The target was lysozyme from Polaribacter filamentus, possibly a single domain of it: MSKLKYLIIHCTATPEGREVTKEDIEQWHLVERGWSRVGYRDIIHLNGGLENLIDYNQDDTIDPWEISNGAHGFNGNSAHVVYVGGTEKNDIKKSKDTRTFEQHRSLQLYVLFMILRHPNIKVIGHNEVSKKDCPGFNVGEWLRSICVDEINIGLKK

The starting design was a 79-residue minibinder: DREHKVVRQIIDVLKEVYFEVVVEENEVGNVEPPEIDLLRSEDGNSFSLIIRAGGKEFTIYAPNIYEVFYQVLKNFADR

A model of the two together, with the target as the first chain:
Amino acid sequence: MSKLKYLIIHCTATPEGREVTKEDIEQWHLVERGWSRVGYRDIIHLNGGLENLIDYNQDDTIDPWEISNGAHGFNGNSAHVVYVGGTEKNDIKKSKDTRTFEQHRSLQLYVLFMILRHPNIKVIGHNEVSKKDCPGFNVGEWLRSICVDEINIGLKK
Amino acid sequence: DREHKVVRQIIDVLKEVYFEVVVEENEVGNVEPPEIDLLRSEDGNSFSLIIRAGGKEFTIYAPNIYEVFYQVLKNFADR
């Protein structure tokens, strides 16, 4: 097994303000997609609540619910966190940074905890390793705005 | 060192979050700032984080510092 190298930030790609449950994610990934397990480690709800979606140990990675089109040599070395939201309220085709104030803080803490646990981890957005607009914002710019060390930002130094 | 910087950043965010809770719950009068103590056990094998805000005390303990902070995140949403 590879060491954890990346934290990838996702959104559910659902309209601003619409709730998404663990059961919704399970329906999408396990039933509709036929995956053997859910593709996200944890979900951050609209109220900032953190909910664990799959069991993992410290060194496990969440593999291949959705492999990036641009990921060269992807080998199961990433953890995935998702926030509920990511599209405009009235247009699911329009990506938007829909993070509530509480989701901003929870995601900030999640990132900082991951860096504390994995000092050299690279934090990236799904849109840095795929053609998708998910998670609806520029993760690198956000991380700089909250003073995350450059060593932990992005795929490139 | 970088570990200390990350711990400081976490504590600063927690102070902001719990300050907002104290203000909302005490709408009048003096609002005391939240207190956060990170304590290491005498044998060095465990940590506890104590958060005192709004007349309430909340304690988390775990065998290492990042597990303490991970559990804080899970409890953050339950406040």

The site centered on a target helix bearing the hydrophobic residues Leu109, Leu112, Phe113 and Leu116, flanked by Arg105 and Arg117. The binder's first helix lay along it, while its second helix also reached target Leu50 and Tyr56. Binding was never measured, and all structures and outcomes described here were computed predictions. Each step applied a set of changes to the incumbent, the best design so far.

Step 1 introduced Leu14Gln, Tyr66His and Glu67Tyr. Against the target, this variant was predicted to perform far worse than the incumbent, and it had no reliable bound arrangement. Binder Leu14 had rested on target Leu109, and binder Tyr66 on target Leu116 and Arg117, so the loss of nonpolar surface was a plausible cause.

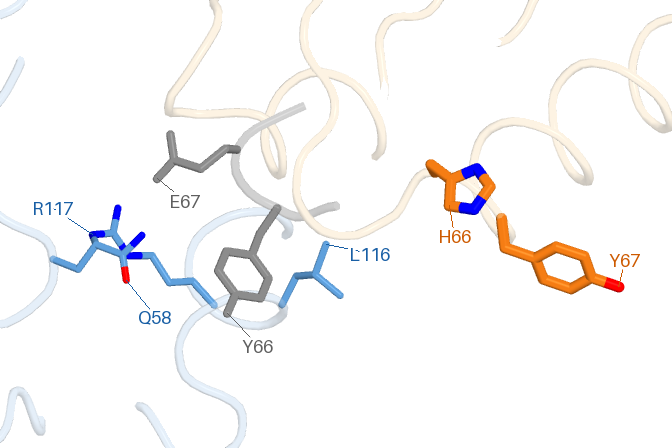
Tyr66His and Glu67Tyr, with old side chains in gray, new ones in orange, and target Gln58, Leu116 and Arg117 in blue. Here and below, any dashes link polar atoms that lie close in one sampled model; only those that persist from model to model count as bonds in the text.

In step 2, what Gln9Val, Tyr66Leu and Tyr70Thr did was reduce predicted binding. Binder Val9 still met target Leu112 but lost the hydrogen bond to the Cys147 backbone, and the short Thr70 gave up hydrogen bonds to target Asp42 and Tyr56. New packing of binder Leu66 against target Tyr56 and Tyr110 apparently did not compensate.

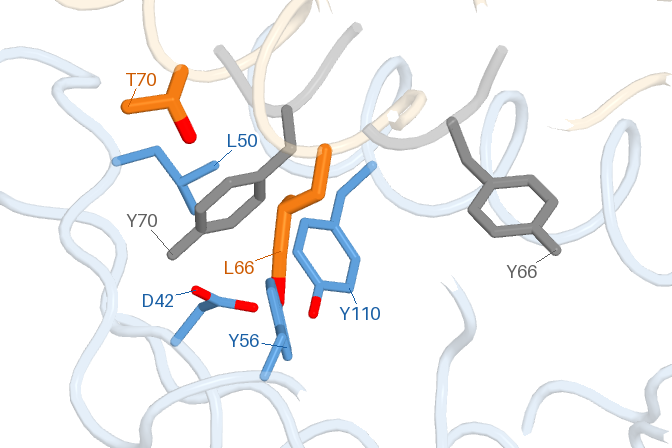
Tyr66Leu and Tyr70Thr with target Asp42, Leu50, Tyr56 and Tyr110.

Step 3 concerned Val6Phe, Val13Thr and Phe69Tyr: predicted binding worsened greatly, and the binder could not be placed with confidence. The original residues had covered target Leu109, Phe113 and Leu116. Added bulk or buried hydroxyl groups may have suited that nonpolar surface poorly.

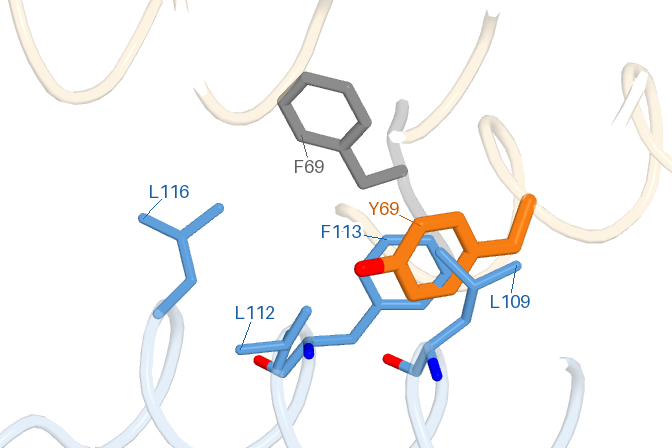
Phe69Tyr with target Leu109, Leu112, Phe113 and Leu116.

The Val6Tyr, Val13Phe and Glu16Trp variant of step 4 lost much of its predicted affinity and gave no dependable complex. Aromatic rings may have crowded the space where two valines had met the target helix, and tryptophan could not preserve the salt bridge from binder Glu16 to target Arg105.

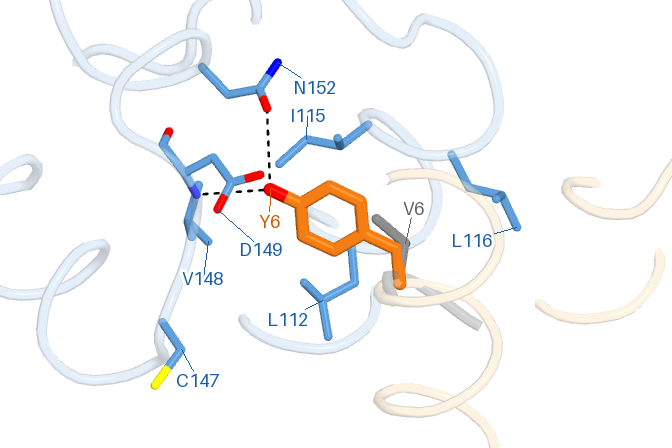
Val6Tyr with target Leu112, Ile115, Leu116 and Cys147.

In step 5, the binder was changed by Ile10Pro, Leu14Glu and Glu16Gln. Severe impairment of predicted binding followed, leaving its position uncertain. Binder Ile10 had lain against target Leu112 and Phe113, and proline there probably disturbed the helix. The other changes put a charge where target Leu109 had been contacted and removed the one paired with target Arg105.

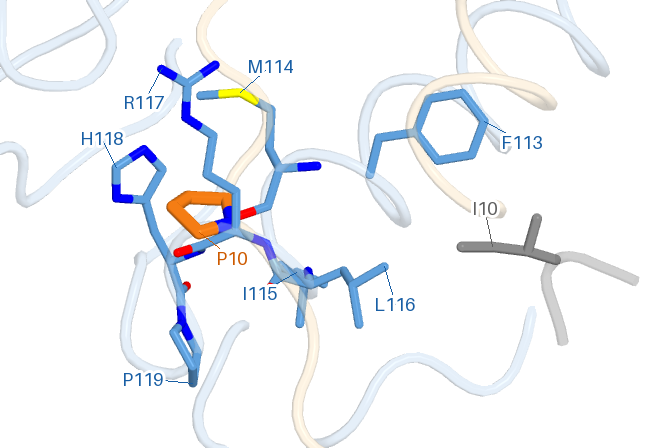
Ile10Pro with target Phe113, Met114, Ile115 and Leu116.

Step 6 combined Val6Phe, Gln9Trp and Glu67Thr. The variant was predicted to perform far worse than the incumbent, with no settled placement. Binder Glu67 had only grazed target Gln58, so the likelier cause was the pair of large rings, replacing residues that had contacted target Leu116, Leu112 and Cys147.

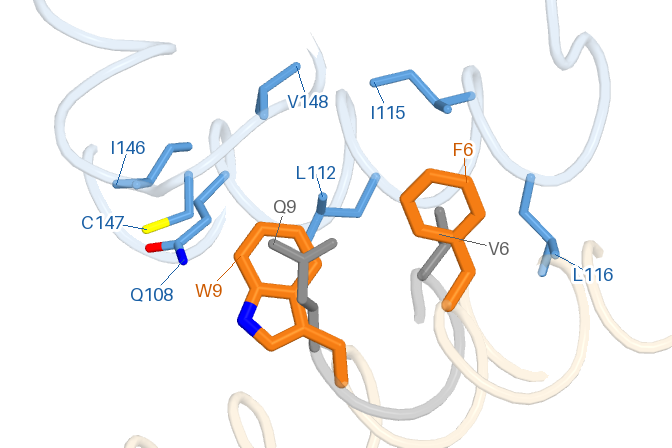
Gln9Trp and Val6Phe with target Leu112, Leu116 and Cys147.

The effect of Glu3Lys, Leu14Glu and Leu73Ile in step 7 was to reduce predicted binding sharply, leaving no trustworthy interface. Binder Leu73 had nestled among target Leu50, Leu109, Tyr110 and Phe113. The β-branched isoleucine may have fitted less well, although the charge at binder position 14 was at least as plausible a cause.

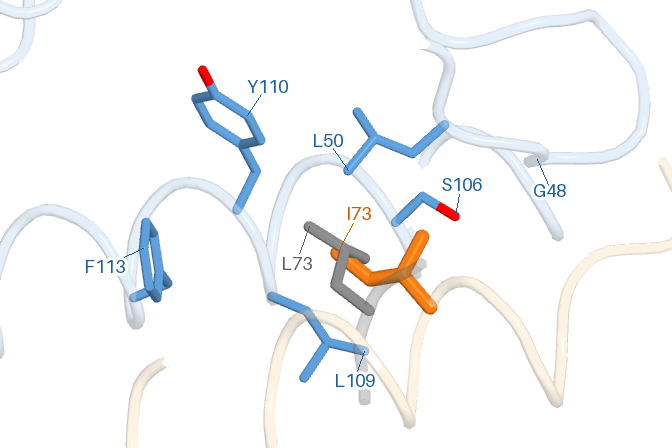
Leu73Ile with target Leu50, Leu109, Tyr110 and Phe113.

Step 8 concerned Ile10Asp, Glu67Pro and Leu73Met: predicted binding worsened greatly, and no clear complex emerged. In the old arrangement, binder Asp10 would have faced target Leu112 and Phe113, where burying an unpaired carboxylate was likely to be costly.

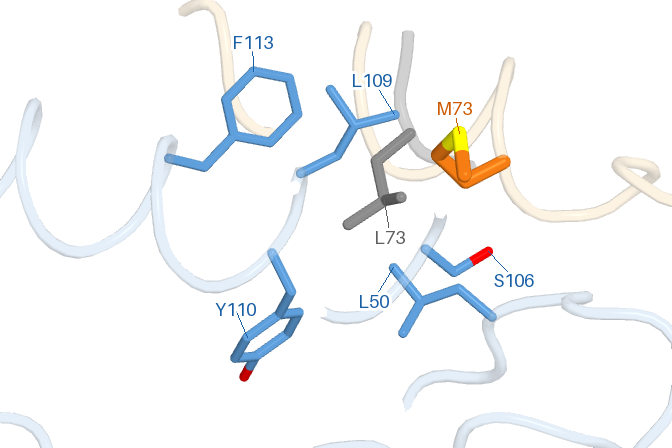
Leu73Met with target Leu50, Ser106, Leu109 and Phe113.

The Gln9Arg, Leu14Arg and Glu20Arg variant of step 9 lost much of its predicted affinity and could not be reliably positioned. The replaced residues had touched target Leu112, Leu109 and Phe101, respectively, all presumably poor partners for arginine. The starting design thus remained the incumbent.

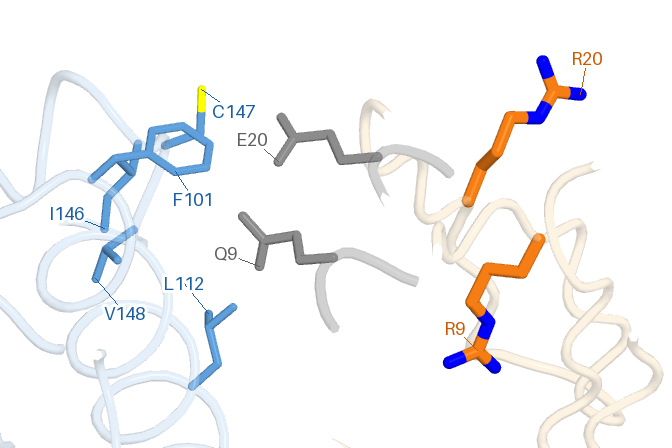
Gln9Arg and Glu20Arg with target Phe101, Leu112 and Cys147.

In step 10, the binder was changed by Tyr18Phe, Pro34Val and Pro63Lys. Enhancement of predicted binding followed, and all three were carried forward. None of these positions touched the target consistently before or after, so direct contacts did not explain the gain. Elsewhere, binder Phe69 left target Phe113, and binder Tyr70 lost its hydrogen bond to target Asp42.

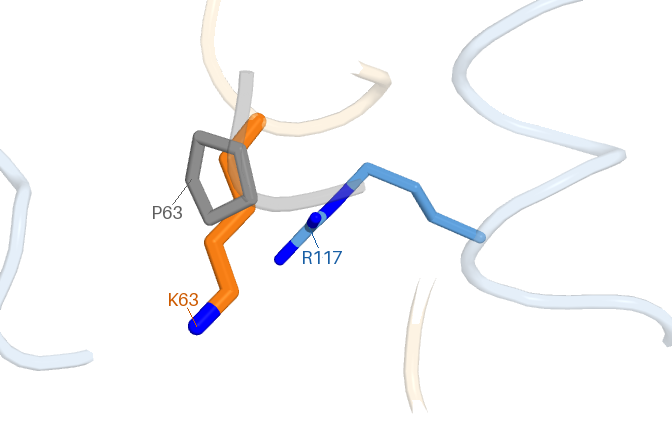
Pro63Lys with target Arg117.

Step 11 introduced Arg2Tyr, Gln9Tyr and Leu73Thr. This variant was predicted to perform far worse than the new incumbent and lacked a credible bound arrangement. Binder Arg2 and Gln9 had hydrogen-bonded to the target backbone at Pro119 and Cys147. Disturbing these bonds may have contributed, as may the low helix propensity of threonine.

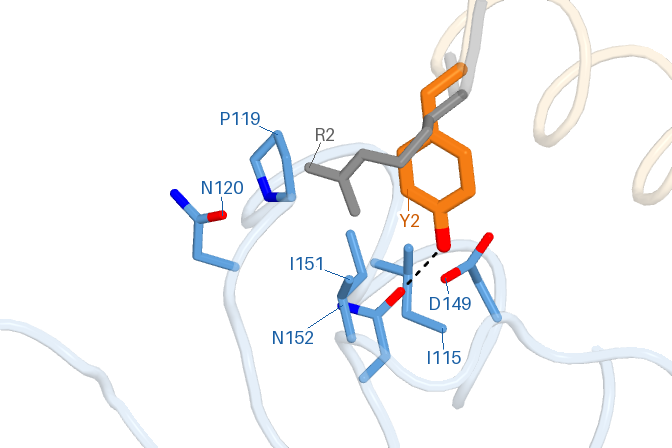
Arg2Tyr with target Pro119, Asn120, Asp149 and Ile151.

In step 12, what Lys5Arg, Tyr66Ile and Phe76Val did was reduce predicted binding. In the incumbent, Tyr66 had hydrogen-bonded to target Asp42 and Asn52, whereas isoleucine only leaned on target Met114. Binder position 76 also lost its contact with target Glu102. These losses apparently outweighed new salt bridges from binder Arg5 and Glu20 to target Asp149 and Arg105.

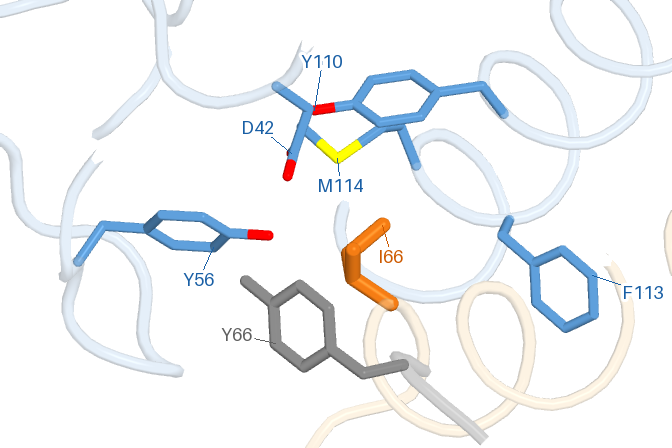
Tyr66Ile with target Asp42, Tyr56, Tyr110 and Met114.

Step 13 concerned Arg2Ser, Ile10Trp and Phe69Tyr: predicted binding worsened greatly, with no dependable placement. Tryptophan was perhaps too large for the space beside target Leu112 and Phe113. Serine lacked arginine's reach, and tyrosine added a hydroxyl to a ring that had sat among target Leu50, Leu109 and Tyr110.

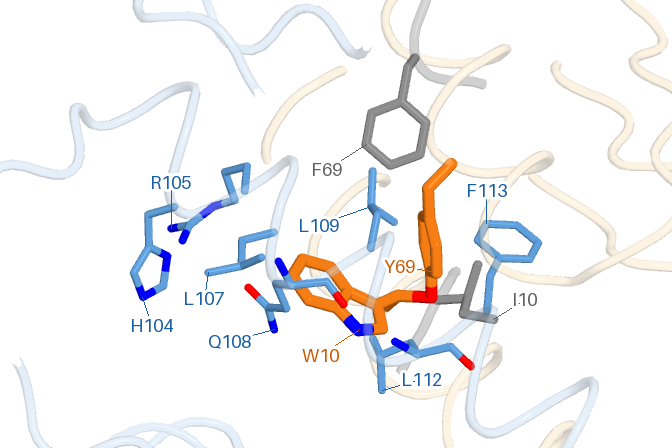
Ile10Trp and Phe69Tyr with target Arg105, Leu109, Leu112 and Phe113.

The Ile10Val, Leu14Ser and Phe47Asp variant of step 14 lost much of its predicted affinity, and its interface was unresolved. Each change removed nonpolar surface that had met the target helix, including the contact of binder Phe47 with target Leu116. The binder's own fold may also have suffered.

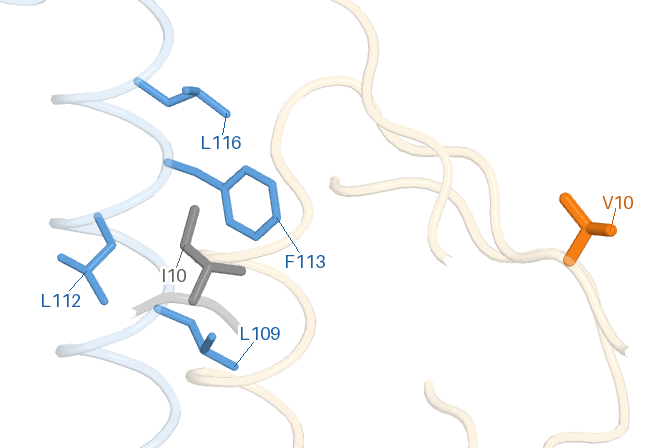
Ile10Val with target Leu109, Leu112, Phe113 and Leu116.

In step 15, the binder was changed by Phe19Glu, Asn75His and Asp78Asn. A large enhancement of predicted binding followed, and the variant became the incumbent. None of these positions had made a lasting target contact, and Glu19 still made none. Binder His75, however, packed against target Leu50 and Tyr56, hydrogen-bonded to that tyrosine, and made a backbone hydrogen bond to target Gln58. Binder Asn78 hydrogen-bonded to target Arg117.

The binder also shifted, bringing its Val34 against target Leu116 and its Ile36 against target Phe113, while its Leu14 left target Leu109. Histidine, able both to pack and to hydrogen-bond, plausibly suited this partly polar edge of the site, but no single change could be credited.

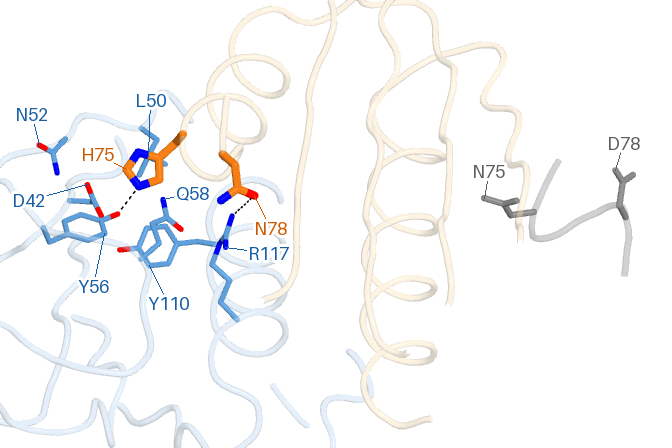
Asn75His and Asp78Asn with target Leu50, Tyr56, Gln58 and Arg117.

Step 16 combined Val6Leu, Gln9Asn and Phe76Leu. The variant was predicted to perform about on par with the incumbent, which was retained. Binder Leu6 still met target Leu116, and binder Asn9 exchanged the bond to target Cys147 for bonds to target Gln108 and the Ile146 backbone. Binder Leu76 stayed against target Tyr110 and Phe113. Similar chemistry seemed to preserve each role.

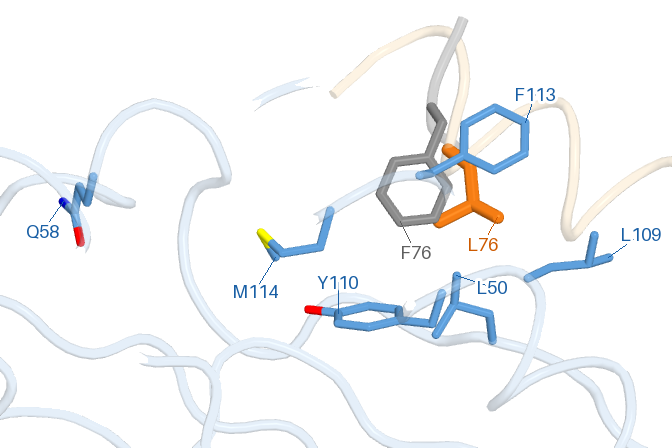
Phe76Leu with target Leu50, Leu109, Tyr110 and Phe113.

The effect of Arg2Tyr, Phe69Ile and Phe76Tyr in step 17 was to leave predicted binding about as it was, and the incumbent stayed. Binder Tyr2 traded a hydrogen bond to target Pro119 for one to Asn152, suggesting that this change alone had not caused the loss in step 11. Binder Ile69 only brushed the target, where phenylalanine had rested on Glu102 and Arg105. Binder Tyr76 remained against target Tyr110 and Phe113 and added a hydrogen bond to the former's backbone.

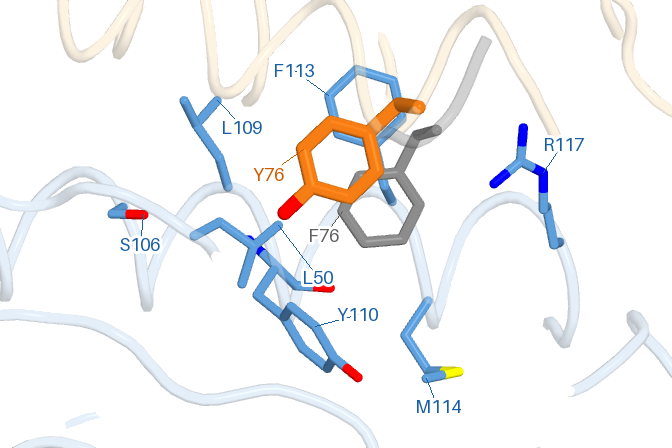
Phe76Tyr with target Leu109, Tyr110, Phe113 and Arg117.

The best design overall came from step 15 and was predicted to bind far better than the start. It carried Tyr18Phe, Phe19Glu, Pro34Val, Pro63Lys, Asn75His and Asp78Asn: DREHKVVRQIIDVLKEVFEEVVVEENEVGNVEPVEIDLLRSEDGNSFSLIIRAGGKEFTIYAKNIYEVFYQVLKHFANR

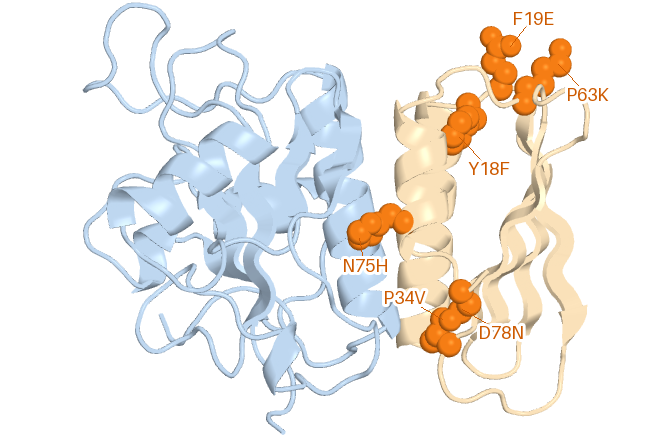
The final complex, with the target in pale blue, the binder in pale orange, and side chains that differ from the start as orange spheres.

The predictions favored aliphatic side chains at binder positions 6, 7, 10 and 13, covering target Leu109, Leu112, Phe113 and Leu116, with support from binder Val34, Ile36, Val72 and Leu73. At binder position 76, phenylalanine, leucine and tyrosine were all accommodated against target Tyr110 and Phe113. Around this core, the favored binder offered polar partners: an amide at position 9 for the target backbone near Cys147, Glu16 for target Arg105, His75 for target Tyr56 and Gln58, and Asn78 for target Arg117.

The predictions disfavored variants with aromatic residues at binder positions 6, 9, 10 or 13, proline or aspartate at position 10, or polar residues at position 14. Because every change was made alongside others, these preferences remained inferences from combinations.